The target is a putative DUF1687 domain-containing protein from Erysiphaceae.

Target sequence: MFRFHKTLDVITLFHKTNSSASRNVYNILKKASENASAASSGVSSSSDSSSFKKRDPFELEITEELPTRDQLRSILEYVREGPGIESVIINGAKNEDDAWKKMIANSDNLHRPLIVDWTRGRATSQTNESEILKMIGLQI

Starting nanobody, numbered sequentially along the chain: QVQLQESGGGLVQAGGSLRLSCVASGRIDSNYEMVWFRQAPGKERKFVAAIKGSSTKYAESVKGRFTISRDNAKNTVHLQMNSLKPEDTAVYYCHSLNMGTLVAYWGKGTQVTVSS

Modelled complex:
């Protein structure tokens, strides 16, 4: 009998079902979640520099809903640590308040697919598999 | 709204210990995951340790040396850092995440400097 424990990690995909790019990203994240679960069940290995890195299991949340205002604030704070600016997440956005207004005015201003790793504090709208895996800690 | 205040950073010689504290001013309950990150100069911010309820997780580089703990009565999370190394030098940030709403807050950070 398996015990179910809440995982510490959540990754959210803000998905657009009618987008082939978004469906491809969905498949990448599904596989990553499955690989993380398989790795934790019996074998633990550490890869450095150029190999796949082990990641603890994570809950993958798939949603077509928009982020809430508080979620958007967190997402924008996550991207400020890298080269991201508000417009990377919300088309045309100049600041947090503007990003919220633009997203509410037109939901298509949200760049989807958008991947958020809440526990690690990272977010990306990239669709390239190697960049996605690198962000979530699974890529060589 | 949750506001986070870190303390306990400072200068220490390699092999020494420090204990970081993060006091939350808003309500945190069993749905909150508390996370420590660190950021060395010119580097991206990196995960260090997380706690939710009794579950804990550590970055490989700190396993066995660092211990995260939570004092619910005081709304405080601690990071006990033992056997410190120069590569542990960084600003350490406290981060709270409501697992139900996925809303996160950051503290201002506390500097830890480990001299060889």
């Amino acid at each position: 009998m398996f015990r179910f424990h809440k995982t510490l990690d959540v990754i959210t995909l803000f998905h657009k079902t009618n987008s082939s790019a978004s469906r491809n990203v969905y498949n990448i994240l599904k596989k990553a979640s499955e690989n993380a679960s398989a790795a934790s069940s019996g074998v633990s290995s550490s890869s450095d520099s150029s190999s796949f890195k082990k990641r603890d299991p994570f809950e993958l949340e798939i949603t077509e809903e928009l982020p809430t205002r508080d979620q958007l604030r967190s997402i924008l704070e996550y991207v400020r640590e890298g080269p991201g600016i508000e417009s990377v997440i919300i088309n045309g956005a100049k600041n947090e308040d503007d990003a919220w207004k633009k997203m509410i005015a037109n939901s298509d201003n949200l760049h989807r697919p958008l991947i958020v790793d809440w526990t690690r504090g990272r977010a990306t709208s990239q669709t390239n598999e190697s960049e996605i895996l690198k962000m979530i800690g699974l890529q060589i | 709204q949750v506001q986070l205040q870190e303390s306990g950073g400072g200068l220490v010689q390699a092999g020494g210990s420090l204990r970081l504290s993060c006091v939350a001013s808003g309500r945190i309950d069993s749905n909150y995951e508390m996370v420590w990150f660190r950021q060395a100069p010119g580097k991206e911010r990196k995960f260090v340790a997380a706690i939710k309820g009794s579950s804990t997780k550590y970055a490989e580089s700190v396993k066995g040396r660092f211990t995260i703990s939570r004092d619910n009565a005081k709304n405080t999370v601690h990071l006990q850092m033992n056997s410190l190394k120069p590569e542990d030098t960084a600003v350490y940030y406290c981060h709270s995440l409501n697992m139900g709403t996925l809303v996160a807050y950051w503290g201002k950070g506390t500097q830890v400097t480990v001299s060889s």

All structures and binding effects here are computed, and none has been tested by experiment.

The first trial puts tyrosine in place of Asn31, in the binder's CDR1, and predicted binding is essentially unchanged. Asparagine has no consistent partner, while the ring reaches the target's Phe4. This aromatic contact apparently adds little, and the starting sequence remains the working design.

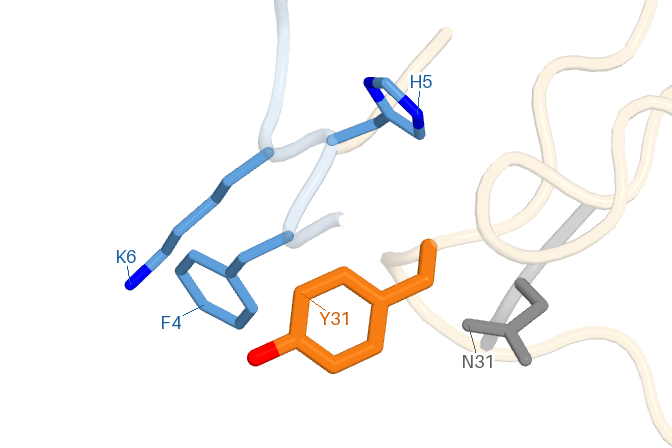
Tyrosine in place of Asn31 near target Phe4, His5 and Lys6, with the old side chain gray, the new one orange and target residues blue. The close-ups each come from a single predicted structure, whose polar contacts are dashed; the text follows the consensus of the predictions, so the two can differ.

Arginine in place of Glu33, also in CDR1, is predicted to destabilize the complex greatly. Glutamate lies against target Leu8 and Thr119 and hydrogen-bonds to the latter. A positive charge might seem to suit the target's nearby Asp9, but the variant cannot be placed reliably, perhaps because arginine is too long. Glu33 stays.

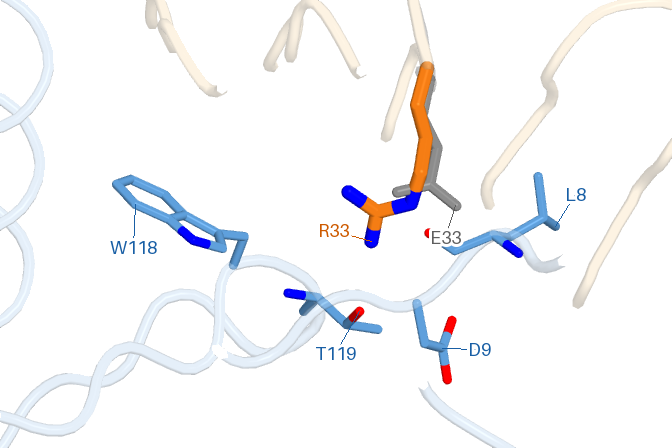
Arginine in place of Glu33, with target Leu8, Asp9, Trp118 and Thr119.

With isoleucine in place of Leu102 and glutamine in place of Val103, both in CDR3, predicted affinity is much lower. The leucine covers the target's hydrophobic Val10 and Trp118, and the valine meets its Asp70. The variant has no dependable binding orientation, and neither swap can be blamed individually. Both are dropped.

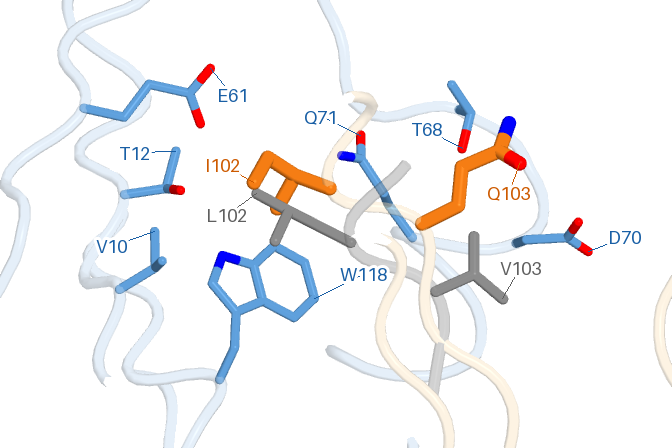
The swaps at binder positions 102 and 103, with target Val10, Asp70 and Trp118 among the residues shown.

Glutamate in place of Lys57, in CDR2, makes computed binding go down. Lysine touches target Leu8 and forms salt bridges with Asp9 and Asp56, although it also sits near Arg55 and Arg120. Those bridges cannot survive a charge reversal, but the variant's placement is too uncertain to establish the cause. Lysine is retained.

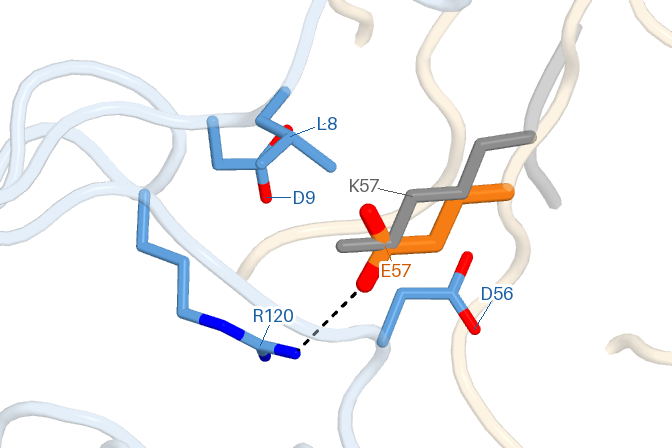
Glutamate in place of Lys57, with target Leu8, Asp9, Asp56 and Arg120.

The next trial combines threonine in place of Leu97 with aspartate in place of Ala104, and predicted binding is weaker. In the working design, these CDR3 residues rest on target Trp118 and make a backbone hydrogen bond to target Ser74, respectively. Lost hydrophobic cover or an awkward new charge could be responsible, but no reliable arrangement emerges. Neither swap is kept.

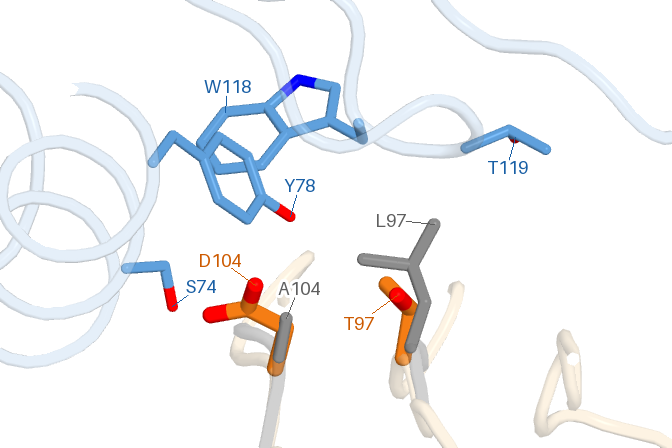
The swaps at binder positions 97 and 104, overlaid on the earlier pose beside target Ser74, Tyr78, Trp118 and Thr119.

Tyrosine in place of Lys52, in CDR2, is predicted to stabilize the complex. Like lysine, it lies against target Leu8, but it also hydrogen-bonds to the backbone of His5. A broad ring with a polar tip probably suits this loop, which offers both nonpolar surface and backbone partners. Tyr52 enters the working design.

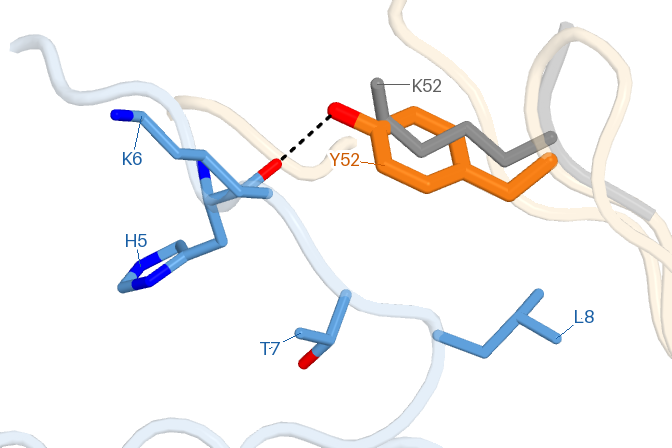
Tyrosine in place of Lys52, beside the target stretch from His5 to Leu8.

Aspartate in place of Gly100, in CDR3, leaves computed binding about level. Glycine's backbone hydrogen bond to the backbone of target Arg3 disappears, and aspartate finds no lasting partner. The binder's Tyr52 also loses its bond to target His5, suggesting that neither bond is essential. Gly100 remains.

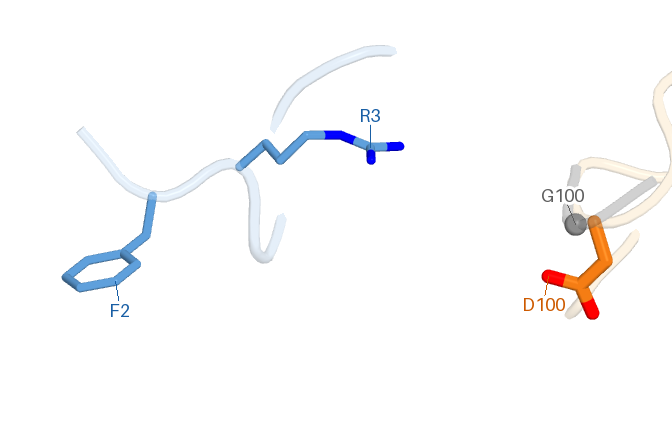
Aspartate in place of Gly100, near target Phe2 and Arg3.

Predicted affinity is lower with lysine back in place of Tyr52 and leucine in place of Met99, in CDR3. Lysine keeps the contact with target Leu8 but lacks the bond to His5, while position 99 moves its contact from target His5 to Val10. Reversing the earlier gain could account for the result, leaving leucine's own effect unclear. Both are discarded.

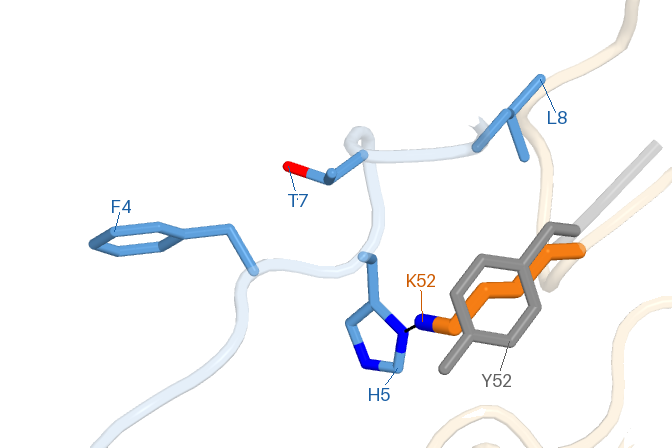
Lysine in place of Tyr52, with target Phe4, His5, Thr7 and Leu8.

Aspartate in place of Lys57 makes predicted binding stronger. It still touches target Leu8, but gives up the salt bridges to Asp9 and Asp56, now like-charged neighbors, and pairs with Arg120. Charge alone cannot explain this, since glutamate fared worse than lysine. Aspartate's shorter reach may matter, as may Tyr52, which the glutamate variant lacked. Asp57 is carried forward.

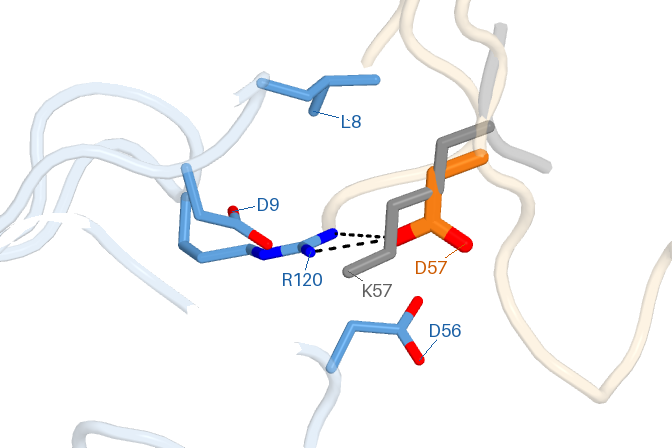
Aspartate in place of Lys57, among target Leu8, Asp9, Asp56 and Arg120.

With tyrosine in place of Ala50, in CDR2, computed binding goes down sharply. Alanine's methyl group already meets target Leu8, so there is probably no room for a ring, though the variant's position on the target is unresolved. Alanine stays.

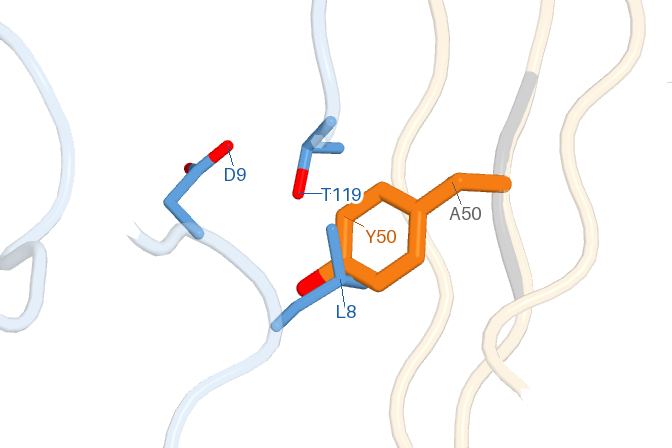
Tyrosine in place of Ala50, overlaid on the earlier pose beside target Leu8, Asp9 and Thr119.

Alanine in place of Met99 is predicted to destabilize the complex. Methionine reaches target Val10 in the working design, whereas alanine meets Leu8. The binder's Glu33 gains a hydrogen bond to the Leu8 backbone, and its Ser55 gains contact with target Lys6 and Thr7, but these apparently do not replace the long nonpolar side chain. Met99 is retained.

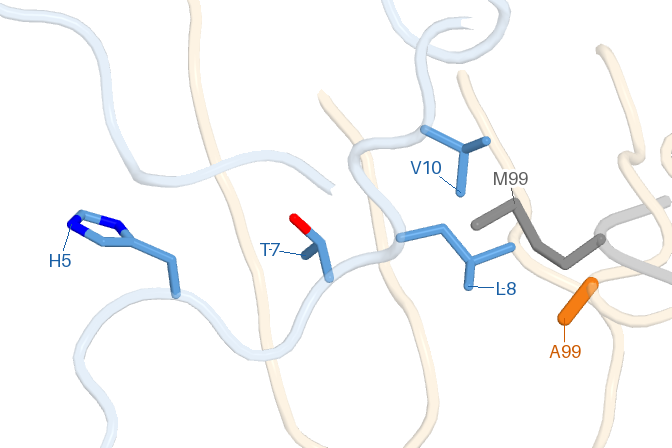
Alanine in place of Met99, with target His5, Thr7, Leu8 and Val10.

Pairing histidine in place of Tyr52 with isoleucine in place of Leu97 gives much weaker predicted binding. Tyrosine here spans target Lys6, Thr7 and Leu8, while the smaller histidine keeps only Lys6. Isoleucine still meets target Trp118, and the binder's Glu33 comes close to the like-charged target Asp9. Reduced loop coverage is a plausible cause, but the swaps are not separated, and neither is adopted.

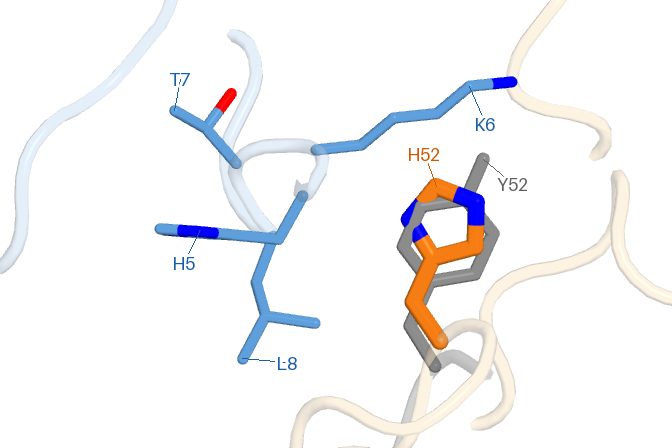
Histidine in place of Tyr52, beside target His5, Lys6, Thr7 and Leu8.

Tyrosine in place of Leu102 lowers predicted affinity. Both side chains contact target Val10 and Trp118, and the binder's Ser55 even gains a hydrogen bond to the backbone of target Lys6. The contacts do not explain the decline, though a flat ring may fit less snugly. Leucine stays.

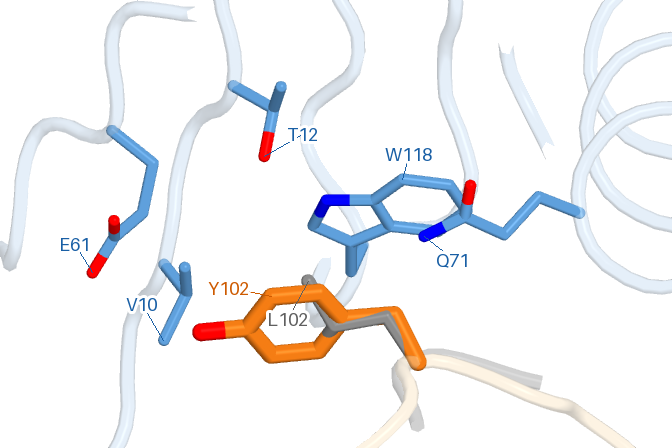
Tyrosine in place of Leu102, with target Val10, Thr12, Glu61, Gln71 and Trp118.

Arginine in place of Glu33, now alongside Tyr52 and Asp57, again makes computed binding go down steeply. Glutamate's fit against target Leu8 and its hydrogen bond to Thr119 give way to an indeterminate binding arrangement. The repeat suggests a problem with arginine at this site, and the working design stands.

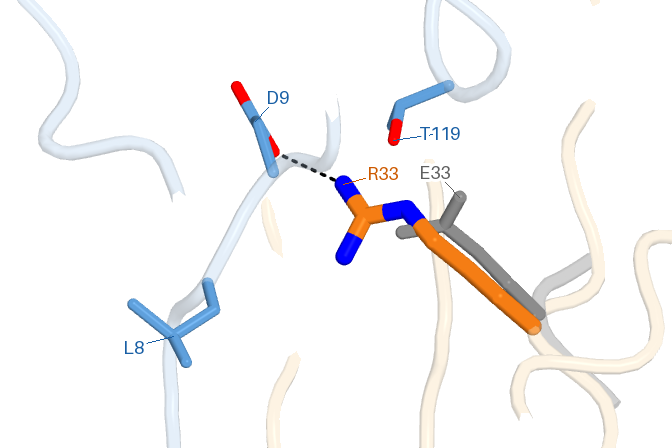
Arginine in place of Glu33, near target Leu8, Asp9 and Thr119.

Glutamine in place of Glu33, together with arginine in place of Asp57, leaves predicted affinity much the same. Glutamine preserves glutamate's contacts and adds a hydrogen bond to the backbone of target Leu8. Arginine trades the salt bridge with target Arg120 for bridges with Asp9 and Asp56, and the binder's Tyr52, Met99 and Leu102 gain contact with target His5. Position 57 thus seems able to use either charge, although the swaps could offset each other. Neither is kept.

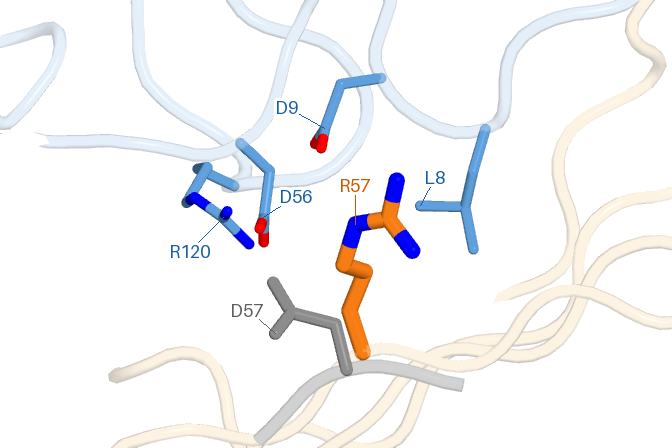
Arginine in place of Asp57, with target Leu8, Asp9, Asp56 and Arg120.

Predicted binding is far weaker with valine in place of Leu102. Valine still touches target Trp118 and gains a backbone hydrogen bond to Gln71, but no longer reaches Val10. With the isoleucine and tyrosine variants in mind, leucine's particular length and branching appear to suit this patch, and it remains.

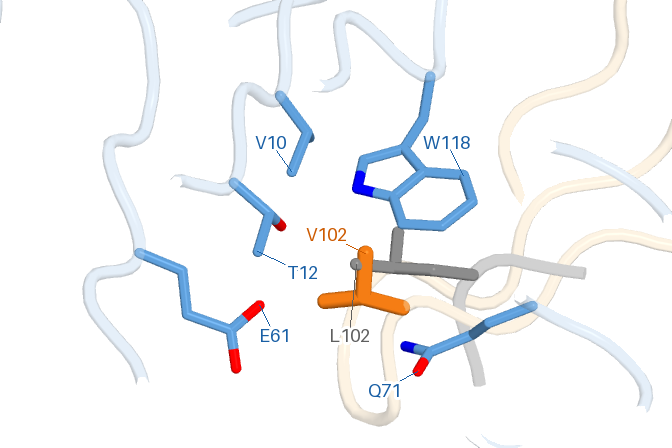
Valine in place of Leu102, with target Val10, Thr12, Glu61, Gln71 and Trp118.

Glycine in place of Thr101, in CDR3, is predicted to destabilize the complex severely. Threonine's backbone hydrogen-bonds to target Gln71, whereas glycine only grazes that residue and the binder shifts position. Since glycine has the same backbone bonding groups, threonine may help by restraining the loop's shape. Thr101 stays.

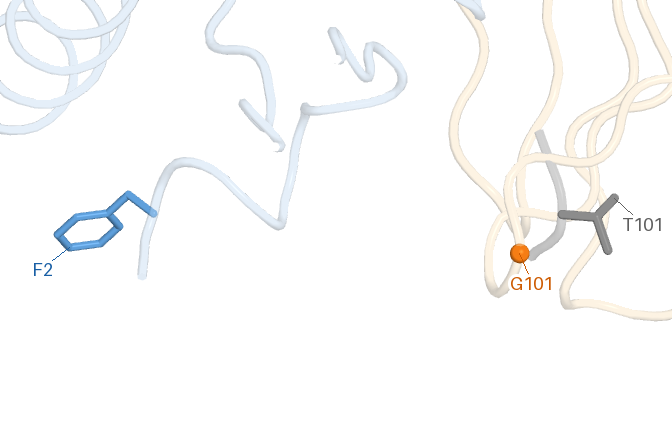
Glycine in place of Thr101, shown with target Phe2.

With threonine in place of Glu33 and leucine in place of Ser55, in CDR2, computed binding goes up. Threonine makes only faint contact with target Leu8 and Thr119 and loses the hydrogen bond. Leucine settles against target Thr7 and Leu8, where serine merely brushed Leu8. The binder's Asn31 also gains contact with target Phe4, and its Tyr52 and Met99 with His5. Added nonpolar contact and removal of an acid near target Asp9 could both contribute, and the swaps are adopted together.

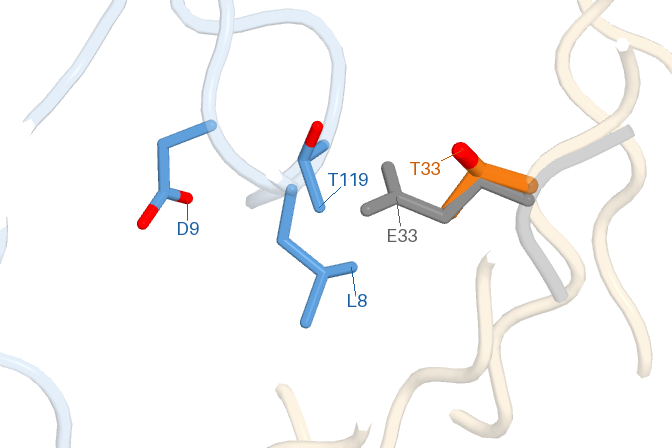
Threonine in place of Glu33, with target Leu8, Asp9 and Thr119.

This variant, carrying Thr33, Tyr52, Leu55 and Asp57, is the best overall. Its predicted binding is much stronger than that of the start, with moderate confidence in the modeled interface.

Final sequence: QVQLQESGGGLVQAGGSLRLSCVASGRIDSNYTMVWFRQAPGKERKFVAAIYGSLTDYAESVKGRFTISRDNAKNTVHLQMNSLKPEDTAVYYCHSLNMGTLVAYWGKGTQVTVSS

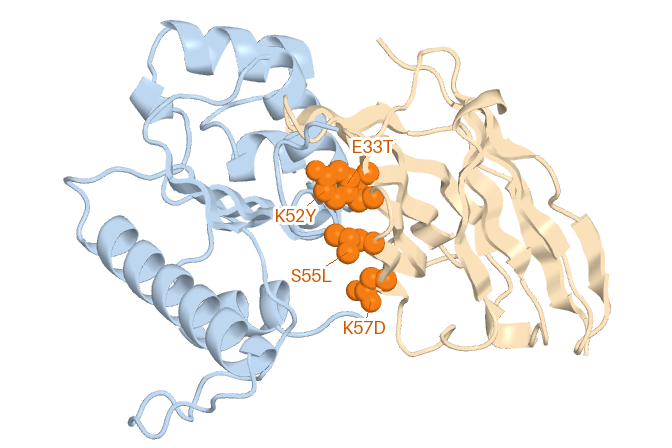
The final complex, with the target pale blue, the binder pale orange and the changed side chains as orange spheres.

For this target, the predictions favor broad coverage of the N-terminal loop around Leu8, with tyrosine at binder position 52, a small residue at 50, and leucine at 55 paired with threonine at 33. The target's Val10 and Trp118 call for aliphatic side chains, supplied by Leu97, Met99 and especially Leu102. Aspartate at 57 pairs with target Arg120, though the choice there is not dictated by charge alone.

The models also favor keeping Thr101, whose backbone bonds to target Gln71. Further along that helix, the binder's Ala104, His95 and Trp106 hydrogen-bond to Ser74, Tyr78 and Glu77, respectively, although their separate contributions are untested. The predictions argue against arginine at 33, a large ring at 50, alanine at 99, glycine at 101, and either a shorter or an aromatic residue at 102.